The target is a dinitrogenase iron-molybdenum cofactor biosynthesis domain-containing protein from Bacteroidales.

Target sequence: MYRIAIASSNGENVDLHFAQAASFLIYEITKDGVDFIDDRPVVLPEKEHVHNEENMDAVIELLNDCVAVFVLKIGMRSSRQLYARGLKSFEVSYPLHHIFRTLVDNLQRGKIKVL

Starting nanobody, numbered sequentially rather than by an antibody scheme: QVQLQESGGGLVQAGGSLRLSCAASGGTSSIYAMGWFRQAPGKEREFVAASDWILYVRYYADSVRGRFTISRDNAKNTVYLEMNSLKPEDTAVYYCAATLGSSRKILAVEGIDFWGQGTQVTVSS

A model of the two together, with the target as the first chain:
């Protein structure tokens, strides 16, 4: 089993750009289905007057138990920074149920990869 | 309109198990999620567990995670709550709940559109 983060305003669709997501929804993917874990707000350090790279450090720390993040859009630099720290990013616009069905099916088939 | 019928409550010793059932009838095609709340005497009604009908995601209160399991039977429009390792603190009236809104509305009393009558669960020490 593994955890993923979703940038969603409504819990039904991936509809938020990575840099503009105020929070991430955390789900645990198991062979038996999907468990909701929590809704994690992005809290920036008060002393940082920062562009996206320092927001990146906050997000990486926030999502340190996740293997992947699903967003509507993410910049190439941000995606590379996440990847270097073990967090894969995926740009998708499909409903969450499609993502969850695919991920659970992959685990049931013995595939450890997220996608 | 949607009607919710609970069953399976009762008296059990600490460490024991119970299985609650809630069958939905009426306009069930509009249900996004179903689940369970509970209310102990003198306390506010609190979320226990839920399953959404759309995303097939399970939700648990921290106090029951790992002890309680929610499941569903789509053909019967029914949710089940298997309660294991029961504690006296689990003593409450358990209410089936359903929401027509987004699945996450099931997590709070304010988001519930339909309630069952409740079933008593009593855990003796």
């Amino acid at each position: 089993m593994y955890r993923i983060a979703i940038a969603s305003s409504n819990g039904e669709n991936v509809d938020l750009h990575f840099a503009q997501a105020a929070s991430f929804l955390i789900y645990e993917i198991t062979k038996d289905g999907v468990d909701f874990i929590d809704d994690r707000p992005v809290v920036l350090p008060e002393k940082e007057h920062v562009h996206n790279e320092e927001n990146m450090d906050a997000v990486i720390e926030l999502l340190n138990d996740c293997v992947a993040v699903f967003v509507l859009k993410i910049g190439m630099r941000s995606s590379r920074q996440l990847y270097a720290r073990g967090l894969k990013s995926f740009e998708v616009s499909y409903p969450l149920h499609h993502i969850f069905r695919t991920l659970v099916d992959n685990l049931q088939r013995g595939k450890i990869k997220v996608l | 309109q949607v009607q919710l019928q609970e069953s399976g409550g009762g008296l059990v010793q600490a460490g024991g198990s119970l299985r609650l059932s809630c069958a939905a009838s009426g306009g069930t095609s509009s249900i996004y999620a179903m689940g369970w709340f509970r209310q102990a005497p003198g306390k506010e009604r609190e979320f226990v567990a839920a399953s959404d009908w759309i995303l097939y995601v399970r939700y648990y209160a921290d106090s029951v995670r790992g002890r309680f399991t929610i499941s569903r039977d789509n053909a019967k429009n029914t949710v089940y709550l298997e309660m294991n390792s029961l504690k006296p603190e689990d003593t409450a009236v358990y209410y089936c709940a359903a929401t027509l809104g987004s699945s996450r509305k099931i997590l709070a009393v304010e988001g519930i559109d339909f309630w069952g009558q409740g079933t008593q669960v009593t855990v003796s020490s």

All structures and binding outcomes here are computer predictions, not measurements.

## Trial 1: R58Q

The binder's R58, in CDR2, makes backbone-to-backbone hydrogen bonds with target V34 and F36 and a salt bridge with D35. The R58Q swap is predicted to hurt binding badly, so the starting design remains the incumbent, the best so far. The variant has no reliable pose. Glutamine keeps the backbone groups but lacks the charge, suggesting that the salt bridge helps anchor the loop.

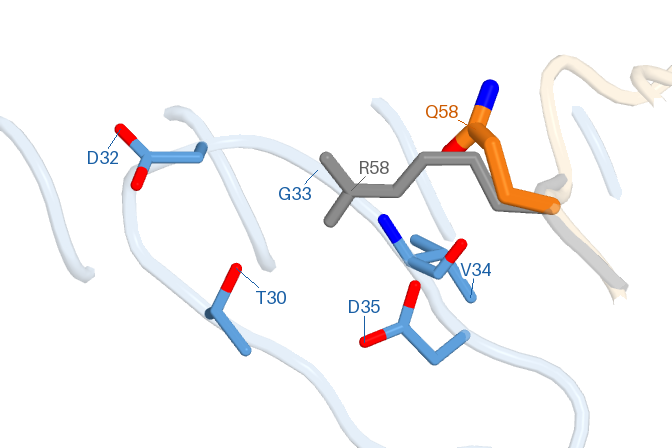
R58Q overlaid on the earlier pose near target G33, V34 and D35, with the old side chain gray, the new one orange and target residues blue. Here and below, any dashes link polar atoms that lie close in one sampled model; some don't hold up in repeat predictions, and the text doesn't count them.

## Trial 2: V57I and R58F

The binder's V57, also in CDR2, nestles against target Y27, V34, F36 and F100, while R58 pairs with D35. Taken together, V57I and R58F appear to strongly disfavor predicted binding. The incumbent stays. The model cannot place this variant with confidence. Added bulk at 57 or lost charge at 58 could be responsible.

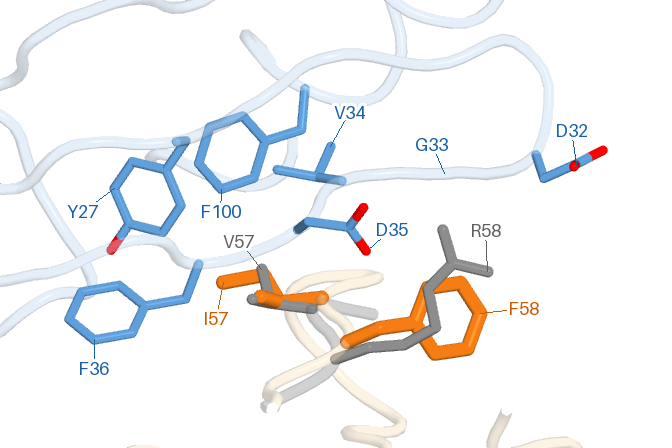
V57I and R58F with target Y27, V34, D35, F36 and F100.

## Trial 3: Y56R and R58P

The binder's Y56, in CDR2, only grazes target V34, whereas R58 bonds to the V34–F36 strand. With Y56R and R58P, predicted engagement likely fades sharply, and both are dropped. No dependable pose emerges. Proline lacks both the charge and a backbone NH, which could disrupt strand pairing, though Y56R's share is unknown.

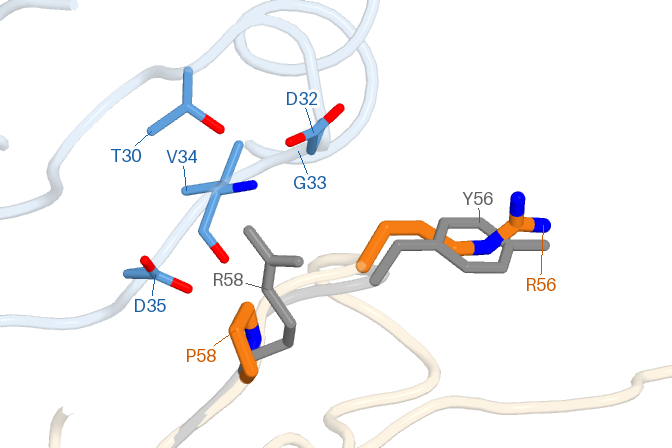
Y56R and R58P overlaid on the earlier pose near target G33, V34 and D35.

## Trial 4: R58W

Tryptophan replaces the binder arginine that pairs with target D35. The R58W variant loses much of its predicted affinity and is discarded. Its placement is uncertain. A large neutral ring apparently cannot substitute for a positive charge beside aspartate.

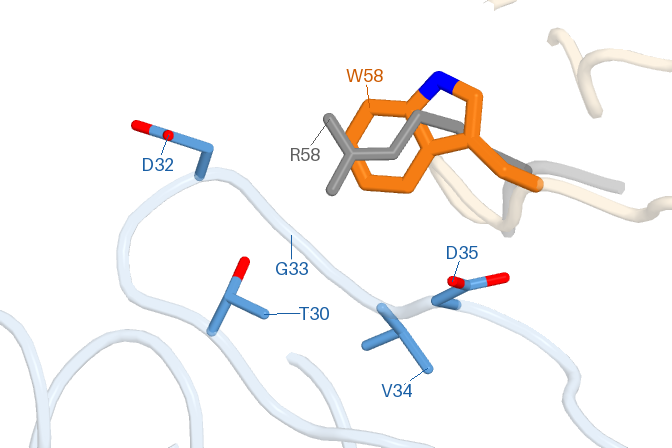
R58W with target G33, V34 and D35.

## Trial 5: S102P

The binder's S102, in CDR3, brushes target loop residues N10 and E12. Variant S102P is predicted to be affinity-preserving, and the incumbent stands. Proline makes only faint contact with E12, so the serine hydroxyl probably contributes little.

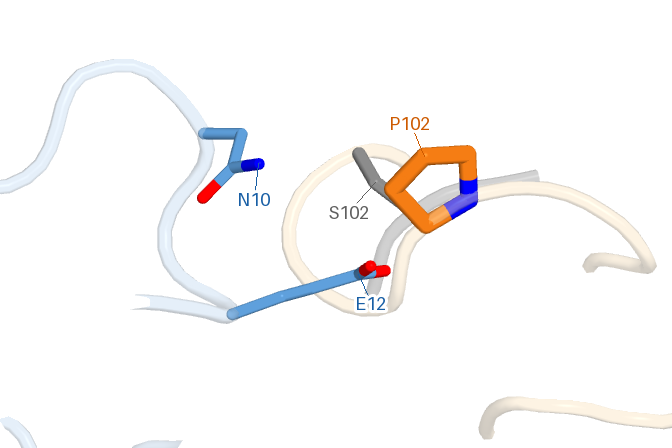
S102P with target N10 and E12.

## Trial 6: S103A and R104F

In the binder's CDR3, S103 lightly touches target E12, and R104 forms a salt bridge with target D39. It seems from the prediction that the S103A/R104F variant binds more strongly than the incumbent, which it replaces.

A103 now rests on target G11, and F104 lies against G11, L25 and F36. Binder R65 also gains a hydrogen bond to the target's F36 backbone. Covering this nonpolar patch plausibly outweighs the lost salt bridge, but the trial cannot divide the credit between the swaps.

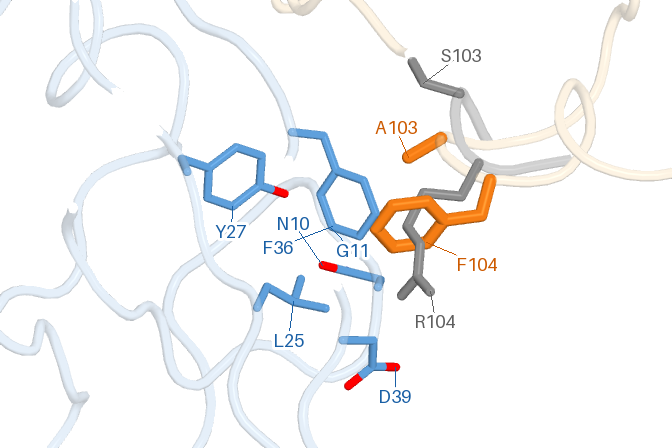
S103A and R104F with target G11, L25, F36 and D39.

## Trial 7: V57L

Leucine replaces the binder valine that sits among target Y27, V34, F36 and F100. The V57L swap is predicted to hurt binding severely and is not kept. No convincing pose is found. Both residues are hydrophobic, so shape is the likely problem: leucine reaches farther and lacks the beta branch that suits strand conformations.

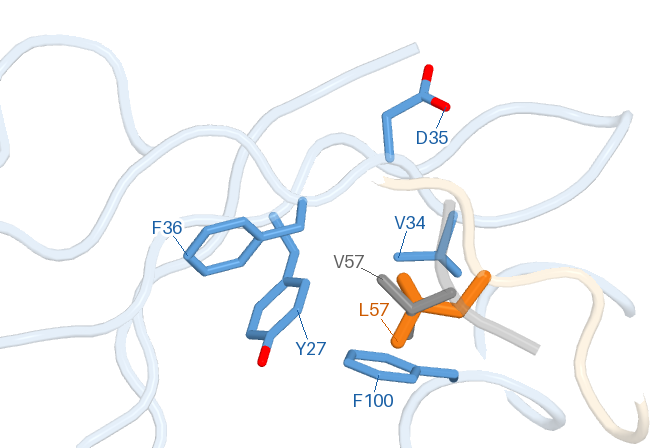
V57L with target Y27, V34, F36 and F100.

## Trial 8: S102G

The binder's S102 now just skims target E12. Taken on its own, S102G appears to favor predicted binding, and it joins the incumbent. Glycine touches E12 just as lightly, so contacts do not explain the gain. Extra backbone freedom may help CDR3 settle, although proline's tolerance here makes that tentative.

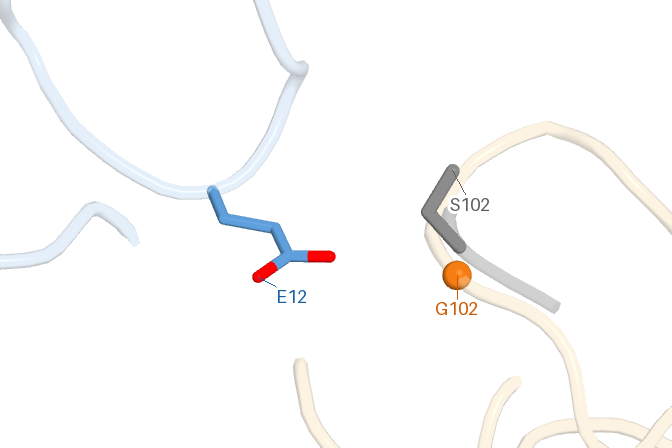
S102G with target E12.

## Trial 9: Y59W

The binder's Y59, in CDR2, leans on target F36. The Y59W variant's modelled engagement likely fades steeply, leaving the incumbent in place. Tryptophan still contacts F36, and binder L55 gains contact with target F100, but binder Y32 loses a hydrogen bond to target E12. The larger ring may shift how the whole nanobody sits.

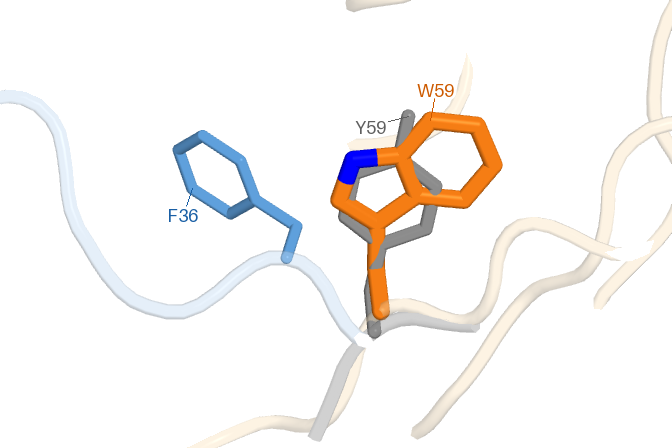
Y59W with target F36.

## Trial 10: R58M

In the incumbent, binder R58 lies against target G33 besides bonding to V34, D35 and F36. The R58M variant suffers a large loss of predicted affinity and is set aside. Methionine preserves both backbone pairings but loses the G33 contact and the D35 salt bridge. This is the clearest sign that backbone bonding alone is insufficient here.

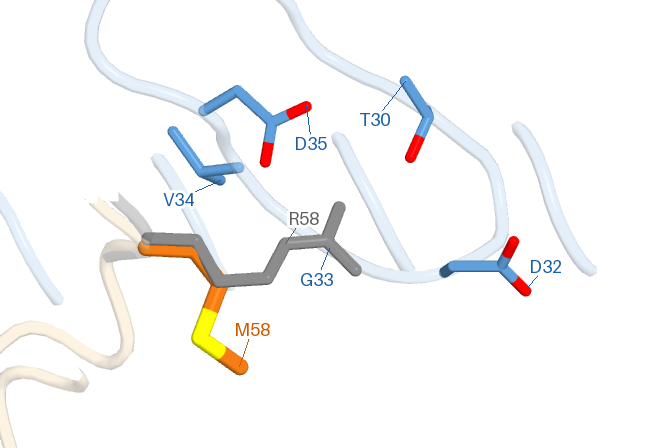
R58M with target G33, V34 and D35.

## Trial 11: Y59S

Serine replaces the binder tyrosine resting on target F36. Variant Y59S is predicted to be affinity-lowering, so tyrosine stays. Serine hardly reaches F36, and a new contact between binder L107 and that ring evidently does not compensate. With tryptophan faring even worse, the site seems to suit a medium-sized ring.

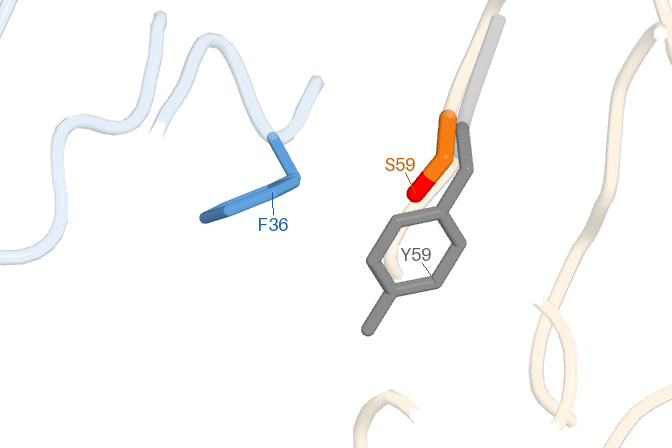
Y59S with target F36.

## Trial 12: R58F and F104K

Binder R58 holds the target strand around D35, while binder F104 covers target G11, L25 and F36. The R58F/F104K variant is expected to bind far less strongly than the incumbent, and neither swap survives. The model finds no trustworthy pose. The pair removes a salt bridge and offers a charge to a nonpolar patch, and either could be costly.

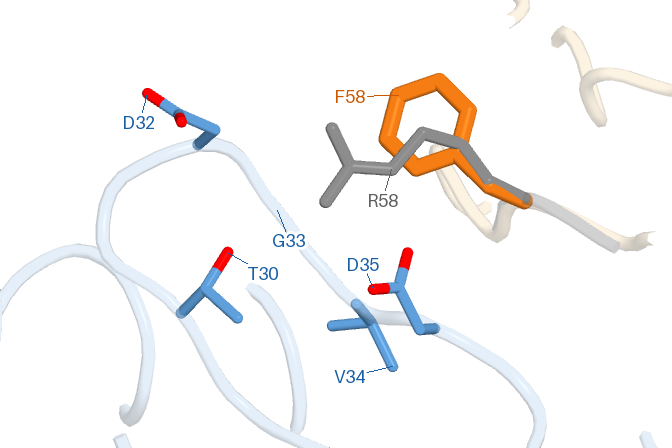
R58F with target G33, V34 and D35.

## Trial 13: Y32R

The binder's Y32, in CDR1, hydrogen-bonds to target E12. The Y32R swap is predicted to help binding and enters the incumbent. Arginine forms a salt bridge with E12, and binder A103 now sits against that glutamate too. Charge pairing probably holds this target loop more firmly than the hydroxyl does.

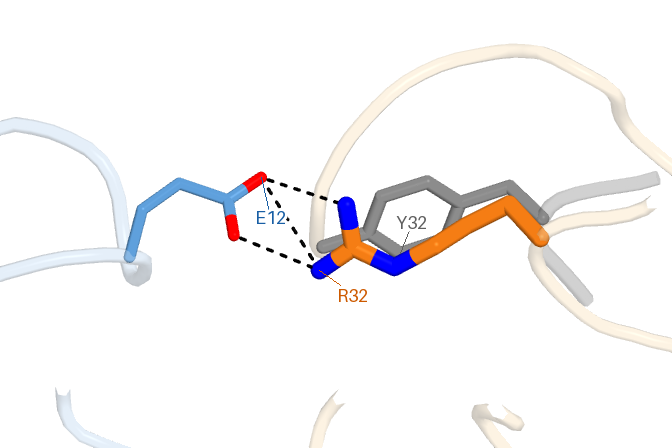
Y32R with target E12.

## Trial 14: Y56I

The binder's Y56 has only glancing contact with target V34. Taken on its own, Y56I appears binding-neutral in the prediction, and the incumbent is unchanged. Isoleucine makes a backbone hydrogen bond with V34 and nestles against target V34, F100 and R101. Why these contacts bring no gain is unclear, a reminder that more contact need not mean a better design.

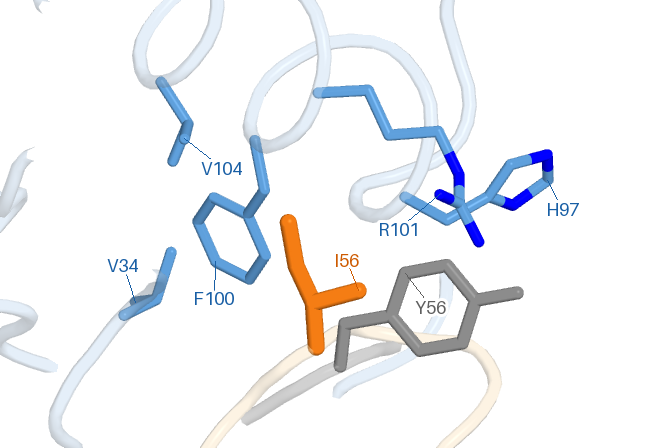
Y56I with target V34, F100 and R101.

## Trial 15: L55Y

The binder's L55, in CDR2, rests against the target helix at L96 and H97. The L55Y variant's predicted engagement likely fades, so leucine stays. Tyrosine keeps both contacts and reaches target E12, hydrogen-bonding to its side chain and backbone. These additions do not explain the decline, though tyrosine might crowd a glutamate already serving binder R32 and A103.

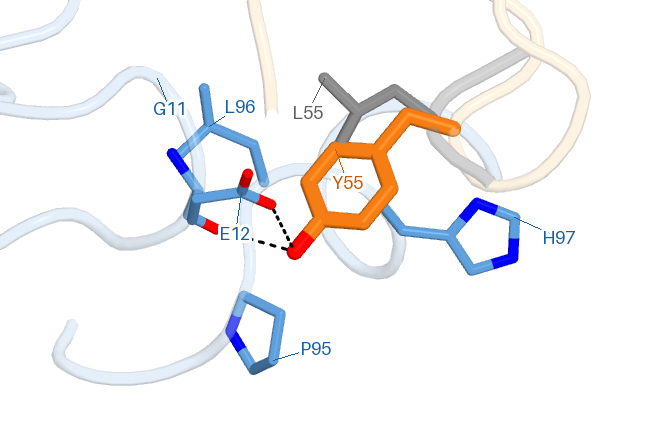
L55Y with target E12, L96 and H97.

## Trial 16: Y56L and F104L

Binder Y56 grazes target V34, and binder F104 covers target G11, L25 and F36. The Y56L/F104L variant loses predicted affinity and is not carried forward. L56 only brushes target V34 and R101, while L104 has no lasting target contact. The vacated patch is the likelier cause, but this pair alone cannot establish that.

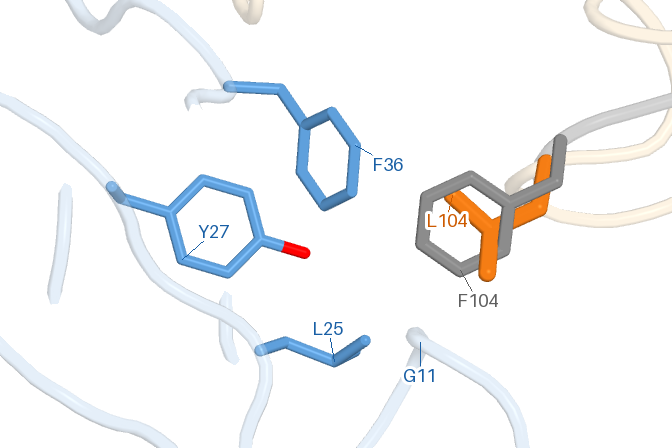
F104L with target G11, L25 and F36.

## Trial 17: F104L

Here only the binder ring covering target G11, L25 and F36 changes. Variant F104L is computed to be affinity-lowering, and the incumbent holds. Leucine again fails to keep contact, so this swap could account for the previous result. The shorter side chain probably cannot span the patch as a flat ring does.

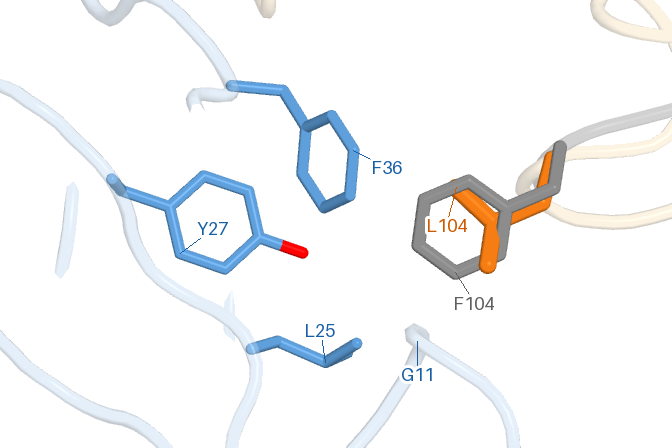
F104L with target G11, L25 and F36.

## Trial 18: A103I

The binder's A103 fits against target G11 and E12, and its backbone hydrogen-bonds to E12. It seems that the modelled A103I variant binds far less strongly than the incumbent, so alanine stays. Isoleucine only skims target N10, G11 and E12, and binder F104 loses contact with target F36. The branched side chain probably props CDR3 away from the surface.

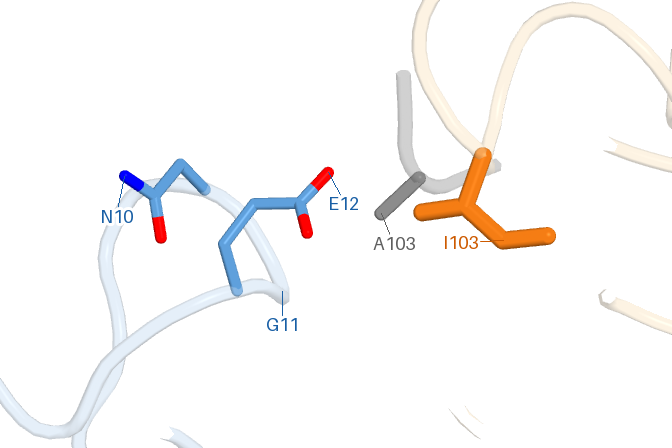
A103I with target N10, G11 and E12.

## What the target wants

The best design carries Y32R, S102G, S103A and R104F. It has a confidently modelled interface and is predicted to bind far better than the start.

Final sequence: QVQLQESGGGLVQAGGSLRLSCAASGGTSSIRAMGWFRQAPGKEREFVAASDWILYVRYYADSVRGRFTISRDNAKNTVYLEMNSLKPEDTAVYYCAATLGGAFKILAVEGIDFWGQGTQVTVSS

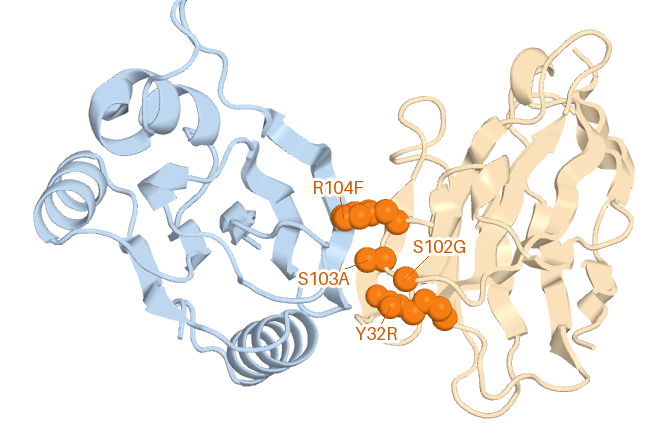
The final complex, with the target pale blue, the binder pale orange and side chains that differ from the start as orange spheres.

The predictions favor a CDR2 that pairs with the target's V34–F36 strand, with arginine at binder position 58 meeting target D35. Beside it, they favor compact valine at 57 in the target's hydrophobic cluster, tyrosine at 59 on target F36, and leucine at 55 against target L96 and H97. Binder position 56 tolerates isoleucine without benefit.

At the target's G11–E12 loop, the predictions favor arginine at binder position 32 to pair with E12, glycine at 102 and a small residue such as alanine at 103. Phenylalanine at 104 then covers target G11, L25 and F36.

They argue against removing the charge at binder position 58, enlarging 55, 57 or 103, trading the tyrosine at 59 for tryptophan or serine, and replacing the ring at 104 with leucine.